The target is a LysR-type helix-turn-helix domain from Gammaproteobacteria, from a family of transcription regulators that bind DNA through this domain.

Target sequence: MIDELRSMAIFAETIKQGSFRAAAKELKLSPSVVSYQVTQLEKSVGTALIYRSTRKLSLTSEGGVLYQYALNMLQAAQQGLNQVALETKS

The binder is a nanobody of 118 residues, numbered sequentially along the chain rather than by an antibody scheme.

Starting binder sequence: QVQLQESGGGLVQAGGSLRLSCAASGSTSSIADMGWYRQAPGKEREFVAAITSGGIIVYADSVKGRFTISRDNAKNTVYLQMNSLKPEDTAVYYCAVLLSSSGYQPYWGQGTQVTVSS

Modelled complex:
């Protein structure tokens, strides 16, 4: 579970940005680290999440499901951190 | 700050079609995801469909094969073509937008009513 949270976040950013390179830039990681983390997530869940064509990134059915849950996870985390920061400053 | 304008809702008989549109304006320099959610009376808001700036598409199982999402990046507009509509599709449909650089908090539209009569 804990190890998957980071990989899920990296996966979600990859899909949101549309490429490993764009996600790597946003996350300040190398594209190879981003690709590795997505691969480790696929191994952990036991199924492919993306199709890696030479032209564009696309999601498997399972990848689409996980992407939506990963976005919910990140939204909740960001909301919680933002709420605590507002209470501390006020 | 982003303003969203939905259109295309209305009343239609079962088996009919509607096409929803949502245009984003304001600080729209870097839109990542555009999508649709819906909320029926007494139910929680549920995911319907989304499309990323790179063209990655996701559908909820309940609408696969009947709904088609597309976007026009030049116009910052997302569309939802809804075919073979069922009374169960009756809901307020909300447009949602994520910006590439502003984290994961979506901007929401005001919603447009879709009513499918039997």
């Amino acid at each position: 579970m804990i190890d998957e949270l980071r990989s899920m976040a990296i996966f979600a950013e990859t899909i949101k940005q549309g490429s490993f390179r764009a996600a790597a830039k946003e996350l300040k990681l190398s594209p190879s680290v981003v690709s590795y983390q997505v691969t480790q997530l696929e191994k952990s869940v036991g199924t492919a999440l993306i199709y890696r064509s030479t032209r564009k990134l696309s999601l498997t059915s399972e990848g689409g499901v996980l992407y939506q849950y990963a976005l919910n996870m990140l939204q909740a985390a960001q909301q919680g951190l933002n709420q605590v920061a507002l209470e501390t400053k006020s | 700050q982003v303003q969203l304008q939905e259109s295309g809702g209305g009343l239609v008989q079962a088996g009919g079609s509607l096409r929803l549109s949502c245009a984003a304006s304001g600080s729209t320099s870097s839109i990542a995801d555009m999508g649709w959610y819906r909320q029926a009376p007494g139910k929680e808001r549920e995911f319907v469909a989304a499309i990323t700036s790179g063209g990655i598409i996701v559908y909820a199982d309940s609408v696969k094969g009947r709904f088609t999402i597309s976007r026009d990046n030049a116009k910052n507009t997302v569309y939802l073509q809804m075919n073979s509509l069922k009374p169960e599709d009756t809901a307020v449909y909300y447009c949602a937008v994520l910006l590439s650089s502003s984290g994961y908090q979506p901007y929401w539209g005001q919603g447009t009513q879709v009513t499918v009569s039997s």

Every structure here is a computed model, and every outcome is a calculated estimate that no experiment has tested.

The site on the target is mostly helical. One stretch runs from E13 to Q17 and mixes charge (E13, K16) with a greasy residue (I15). A second runs from S61 to Q79, offering Y67, L71 and L74 among polar residues such as Q68, Q75 and Q78. Between them, L57 and L59 sit in a loop. In the starting model, the binder's CDR3 covers much of the helical surface: Y104 hydrogen-bonds to the target's E13 and lies against K16, L71 and L74, while the backbones of L99 and G103 bond to K16. In CDR1, D33 bonds to the target's Y67. In CDR2, I56 nestles among I15, L57 and L59, and V58 sits against G64.

Each variant below is compared with the running best, which changes only when a variant scores above it.

The first variant is S101H, in CDR3, and it scores above the running best. The old S101 only grazes the target's E26, whereas H101 hydrogen-bonds to it. A plausible reason is reach: H is larger than S and still polar, so it can meet an acidic partner. S101H is carried forward.

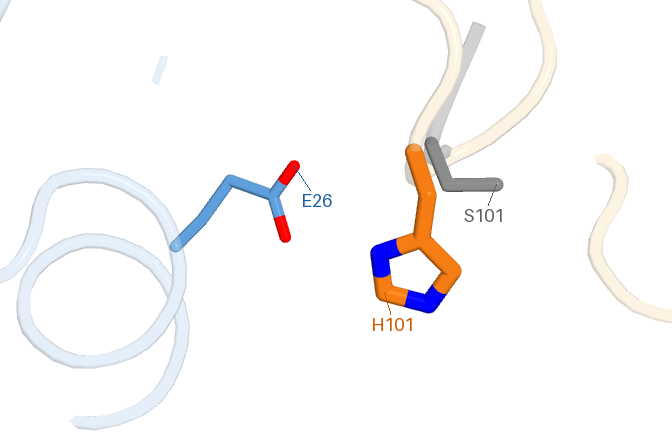
S101H in close-up, with the old side chain gray, the new one orange and the target's E26 blue. In every panel, a dashed line is a polar contact in that particular model; the text follows the consensus of the predictions, so the two can differ.

Next comes D33N, in CDR1, with a predicted loss. The hydrogen bond to the target's Y67 survives the substitution, so that contact alone cannot account for the drop. What N lacks is the negative charge of D, and this may be what matters. D33 stays.

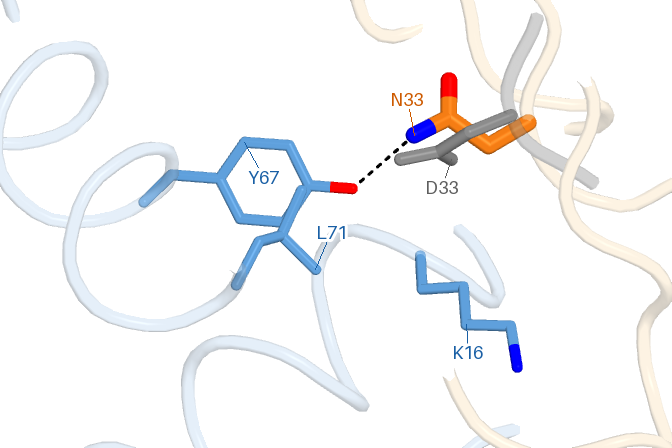
D33N in close-up, with the target's K16, Y67 and L71.

Y59N, in CDR2, leaves the score about where it was. Y59 has only a marginal contact with the target's Q68, and N59 has no steady contact at all. A side chain that does little at the interface can probably be exchanged at little cost. With no gain to bank, Y59 remains.

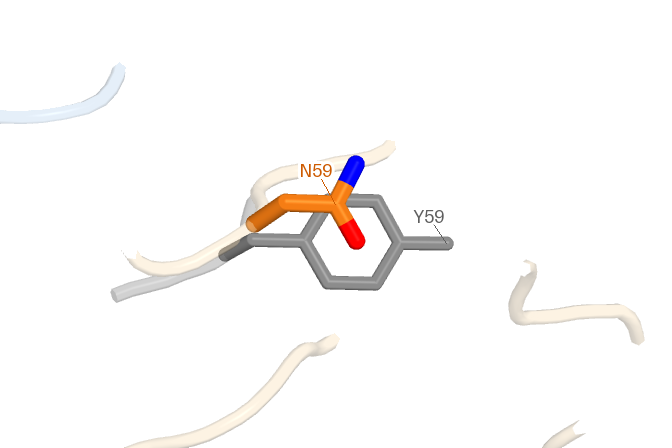
Y59N in close-up, where no target residue is close enough to be drawn.

T52V + G55L, both in CDR2, is strongly disfavored by the calculation. T52 rests against the target's I15; V52 does so too and adds Y67. G55 lies at the edge of the site near K56, and L55 finds no steady partner. The contacts do not explain so large a loss, and the pair cannot show which substitution causes it. The running best is unchanged.

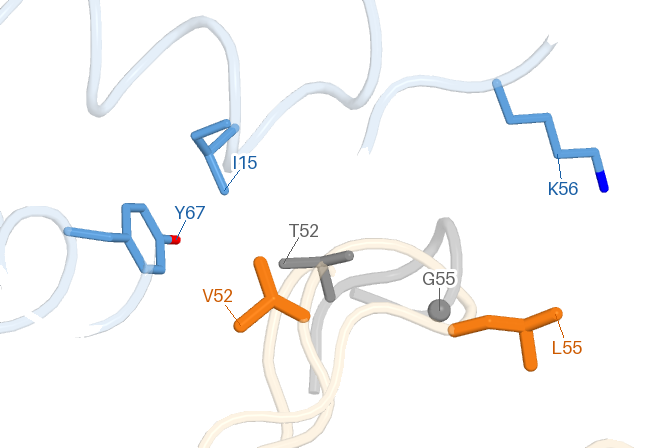
T52V + G55L in close-up, with the target's I15, K56 and Y67.

Y104E, in CDR3, falls far below the running best. Y104 bonds to the target's E13 and spreads over K16, L71, L74 and Q75. For E104 the model offers no reliable placement, so its contacts cannot be read. The likely problem is that E gives up the aromatic ring and brings a negative charge towards E13, which is also negative. Y104 is kept.

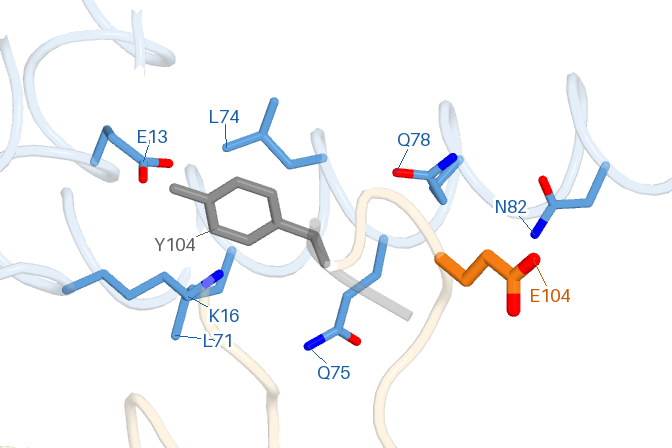
Y104E laid onto the earlier design's pose, with the target's E13, K16, L71, L74, Q75, Q78 and N82.

With T52R, in CDR2, there is again a large predicted loss. R52 still lies against the target's I15, as T52 does, but Y104 loses its contact with L71. One inference is that a long, charged side chain is poorly matched to a greasy neighbor like I15, and the model shows no new polar partner to compensate. T52 stays.

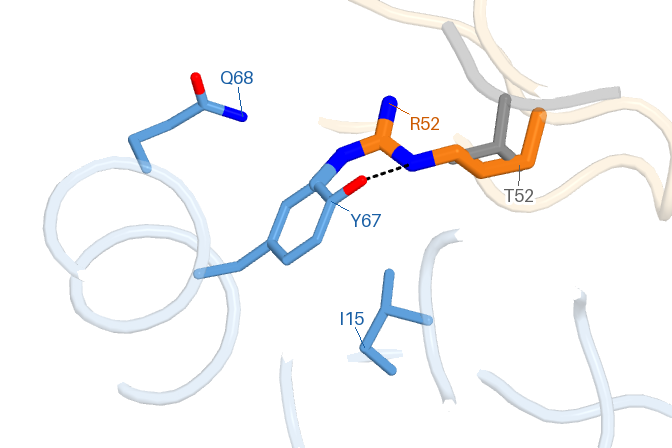
T52R in close-up, with the target's I15, Y67 and Q68.

G55A + P106W, one substitution in CDR2 and one in CDR3, is level with the running best. A55 keeps the same faint contact with the target's K56 that G55 has. W106 stays against Q75, as P106 does, and adds a hydrogen bond to it. That extra bond brings no net predicted gain, though a small effect at one position could be hiding an opposite one at the other. Neither substitution is adopted.

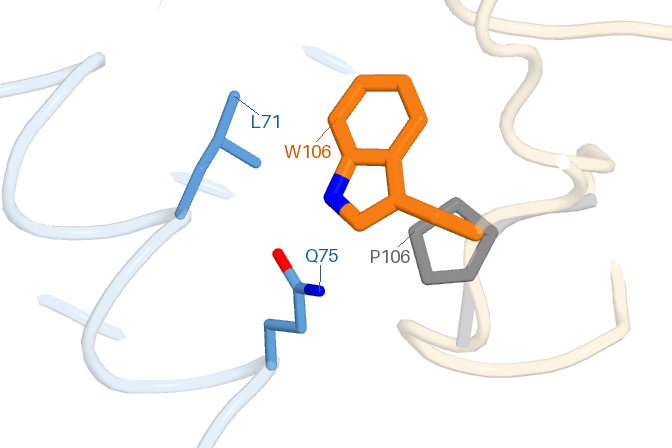
P106W in close-up, with the target's L71 and Q75.

I56W + P106N, again pairing CDR2 with CDR3, scores far below the running best. I56 sits among the target's I15, L57 and L59, and P106 touches Q75. Neither new side chain is placed with confidence. W may simply be too large for the space I56 fills, but the two substitutions came together and the blame cannot be assigned. Both original residues stay.

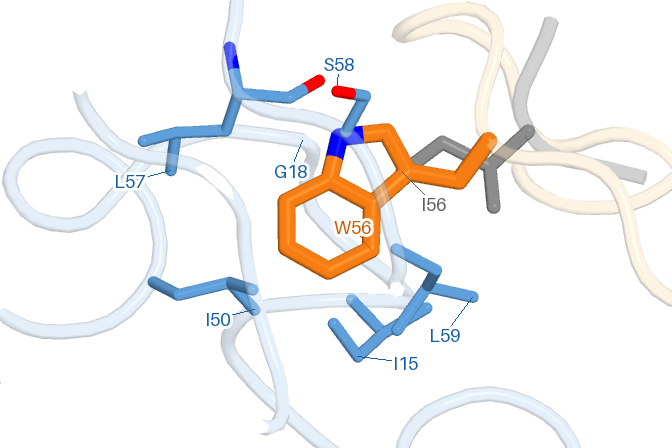
I56W in close-up, with the target's I15, G18, I50, L57, S58 and L59.

D33G returns to CDR1 and is disfavored by the calculation. G has no side chain, so the hydrogen bond to the target's Y67 disappears, along with the negative charge. S100 picks up a backbone bond to K16, which does not make up the difference. Taken with D33N, this suggests that an acidic side chain is useful here. D33 is retained.

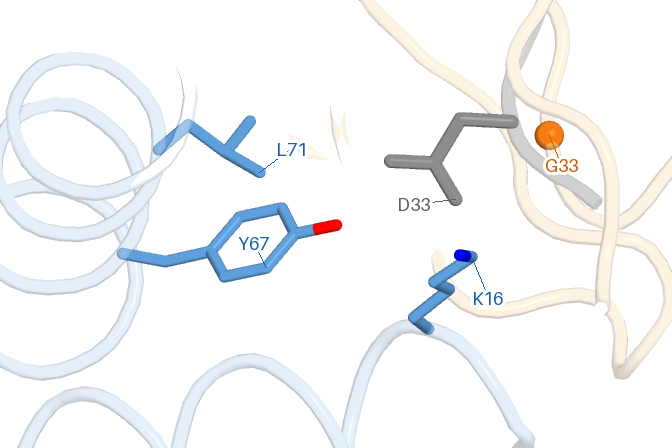
D33G in close-up, with the target's K16, Y67 and L71.

L99R, in CDR3, brings a large predicted loss. R99 does form a salt bridge with the target's E13, but it also sits close to K16, which carries the same positive charge. The backbone bonds that L99 and G103 make to K16 vanish, as do that of S100 to Q17 and the H101 bond to E26. Repulsion from K16 may help to disturb the loop, and one new salt bridge does not pay for what is lost. L99 stays.

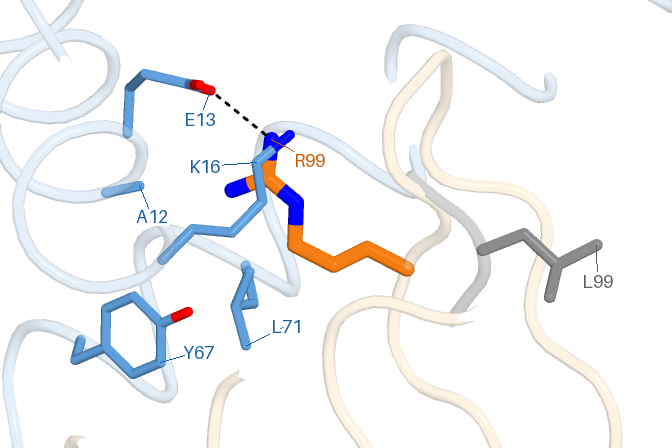
L99R in the new pose, with the old binder laid onto it and the target's A12, E13, K16, Y67 and L71.

T52I, in CDR2, scores far below the running best. On paper it looks attractive: I52 touches the target's I15 and Y67, and S53 gains a hydrogen bond to the backbone of K16. Against that, I56 loses I15 and Y104 loses L71. The contacts point both ways and do not settle why the loss is so large. T52 remains.

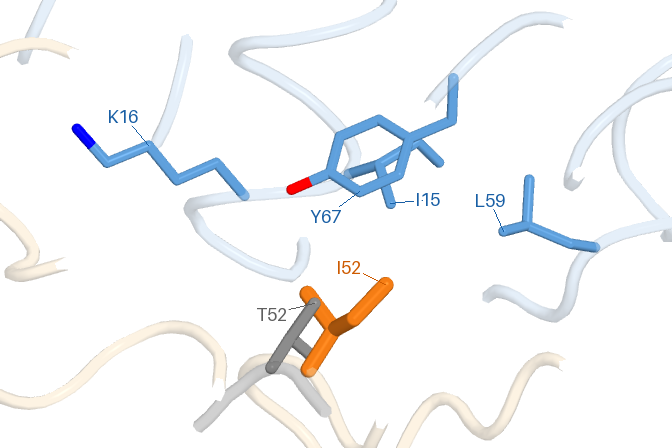
T52I in close-up, with the target's I15, K16, L59 and Y67.

D33E + V58N, joining CDR1 and CDR2, scores above the running best. E33 keeps the negative charge and the hydrogen bond to the target's Y67, and also lies against that ring. V58 only contacts G64, while N58 bonds to the backbone of G64 and reaches L59. A polar side chain that can bond to exposed backbone plausibly suits this spot, but the pair does not reveal how the gain is shared. Both substitutions are carried forward.

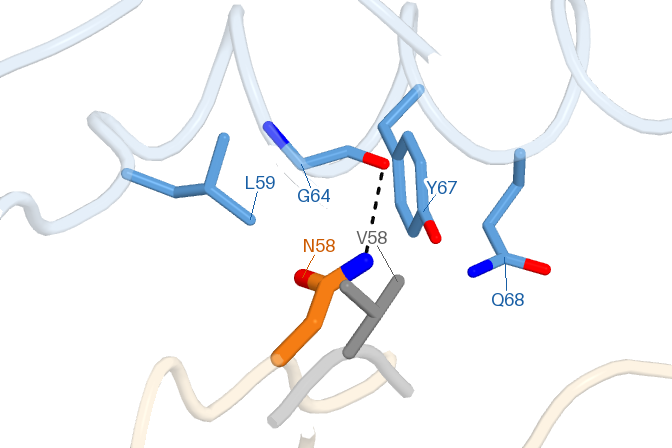
V58N in close-up, with the target's L59, G64, Y67 and Q68.

L99K + Y104S, both in CDR3, is a predicted loss. K99 keeps the backbone bond to the target's K16. S104 bonds to K16 through its small side chain, but no longer reaches E13 or covers L71 and L74. Losing the broad aromatic surface of Y is a reasonable suspect, although K99 also adds positive charge near K16 and the two effects are not separated. Neither substitution is kept.

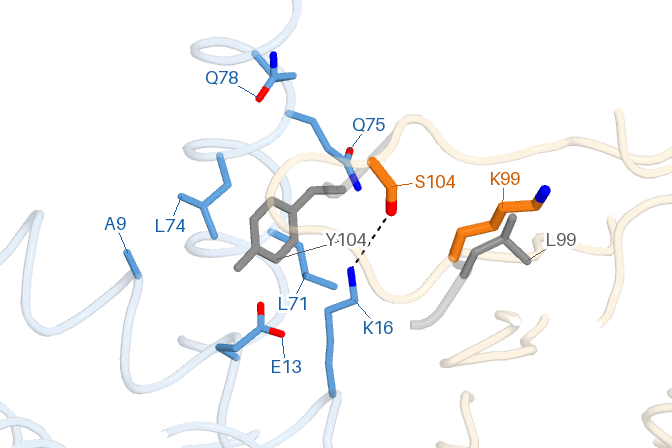
L99K + Y104S in close-up, with the target's A9, E13, K16, L71, L74, Q75 and Q78.

T52I is now tried again, on a running best that carries E33 and N58, and this time it scores above it. T52 had only slight contact with the target's I15 and K16; I52 rests firmly on both and on Y67, while S53 bonds to the backbone of K16. A greasy side chain suits I15 and the ring of Y67. Yet the same substitution failed earlier with similar contacts, so its value seems to depend on its surroundings, in a way the contacts do not explain. T52I is carried forward.

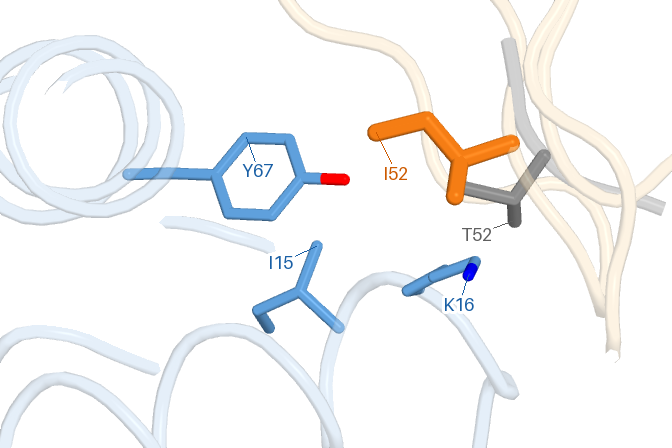
T52I in close-up on the later background, with the target's I15, K16 and Y67.

P106A, in CDR3, is strongly disfavored by the calculation. P106 and A106 both have only slight contact with the target's Q75, so the direct contact explains nothing. The visible change is next door, where Y104 and Q105 each lose a hydrogen bond to Q75. Why A disturbs them is unclear, since W was tolerated here alongside G55A. P106 stays.

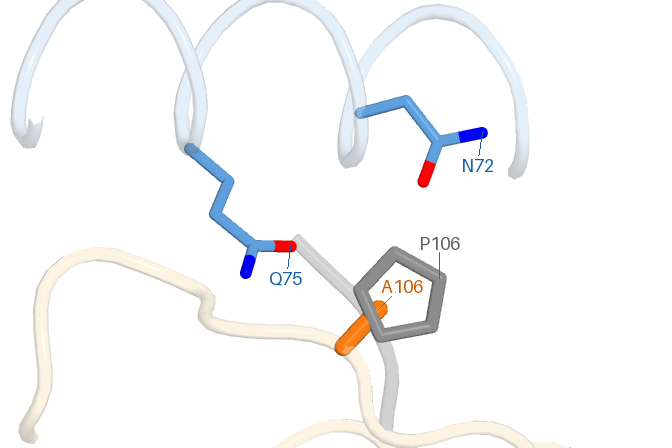
P106A in the new pose, with the old binder laid onto it and the target's N72 and Q75.

E33N, in CDR1, scores below the running best. As with D33N, the hydrogen bond to the target's Y67 persists while the negative charge goes. The result fits the earlier inference that the charge itself contributes. E33 is kept.

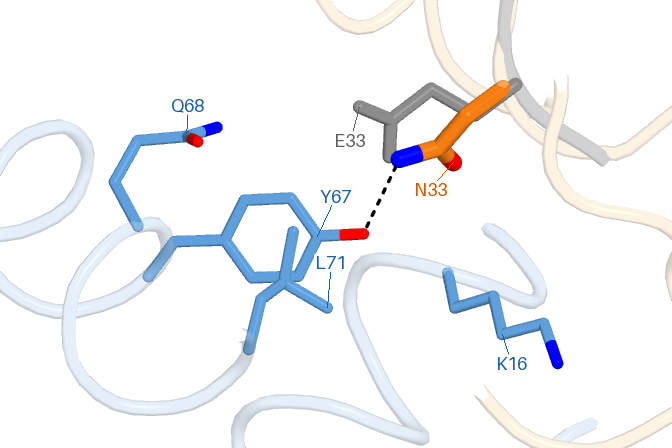
E33N in close-up, with the target's K16, Y67, Q68 and L71.

N58W, in CDR2, lands far below the running best. W58 touches more of the target, adding V65 and Q68 to L59 and G64, but it loses the hydrogen bond to the backbone of G64, and K64 loses its bond to S61. Greater contact area does not appear to replace a well-placed polar group. N58 stays.

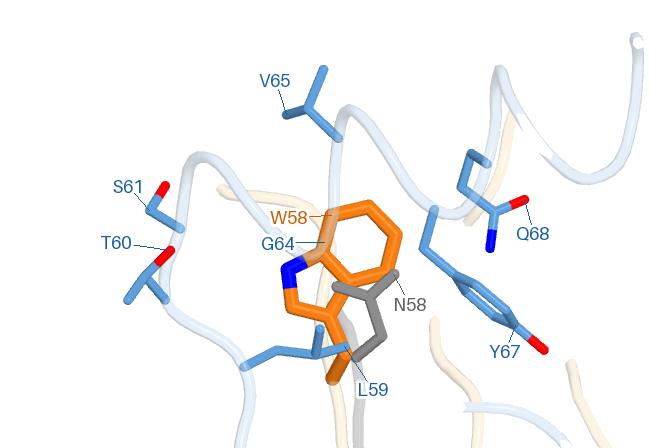
N58W in close-up, with the target's L59, T60, S61, G64, V65, Y67 and Q68.

The best design overall therefore carries S101H, D33E, V58N and T52I, and its predicted score is far above that of the starting binder.

Final binder sequence: QVQLQESGGGLVQAGGSLRLSCAASGSTSSIAEMGWYRQAPGKEREFVAAIISGGIINYADSVKGRFTISRDNAKNTVYLQMNSLKPEDTAVYYCAVLLSHSGYQPYWGQGTQVTVSS

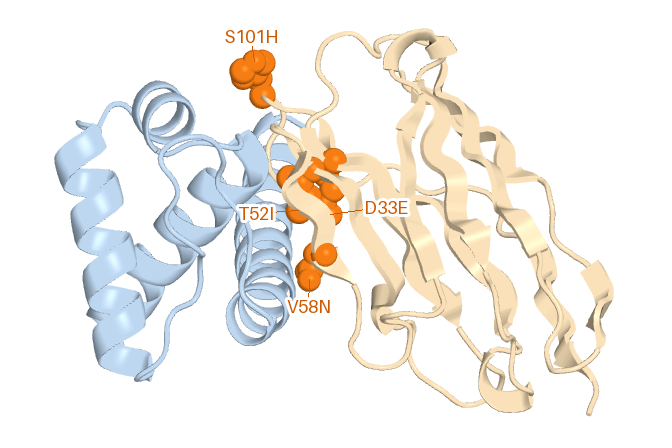
The whole final complex, with the target pale blue, the binder pale orange and the side chains that differ from the start as orange spheres.

What does this target want from a binder? The predictions favor a CDR3 built around Y104, whose ring covers K16, L74 and Q75 while its side chain bonds to E13; E is strongly disfavored there, and S did poorly in a pair. Position 101 favors a polar side chain long enough to reach E26, as H does. Position 99 is best left as L: R, and K in a pair, both place positive charge near K16 and both score lower. P106 is preferred to A, though W appears tolerable.

In CDR1, position 33 favors an acidic side chain facing Y67, since N loses out to both D and E, and G to D. In CDR2, N58 suits the backbone of G64 and W does not, while I56 fills the greasy pocket of I15, L57 and L59, where W did badly in a pair. Position 52 carries the most caution: I helps only on the later background, and R fails on the earlier one.

The things to avoid are added positive charge near K16, loss of negative charge at 33, and bulk that costs a hydrogen bond. Nor is a longer list of contacts a reliable guide, as T52I on its first appearance and N58W both show.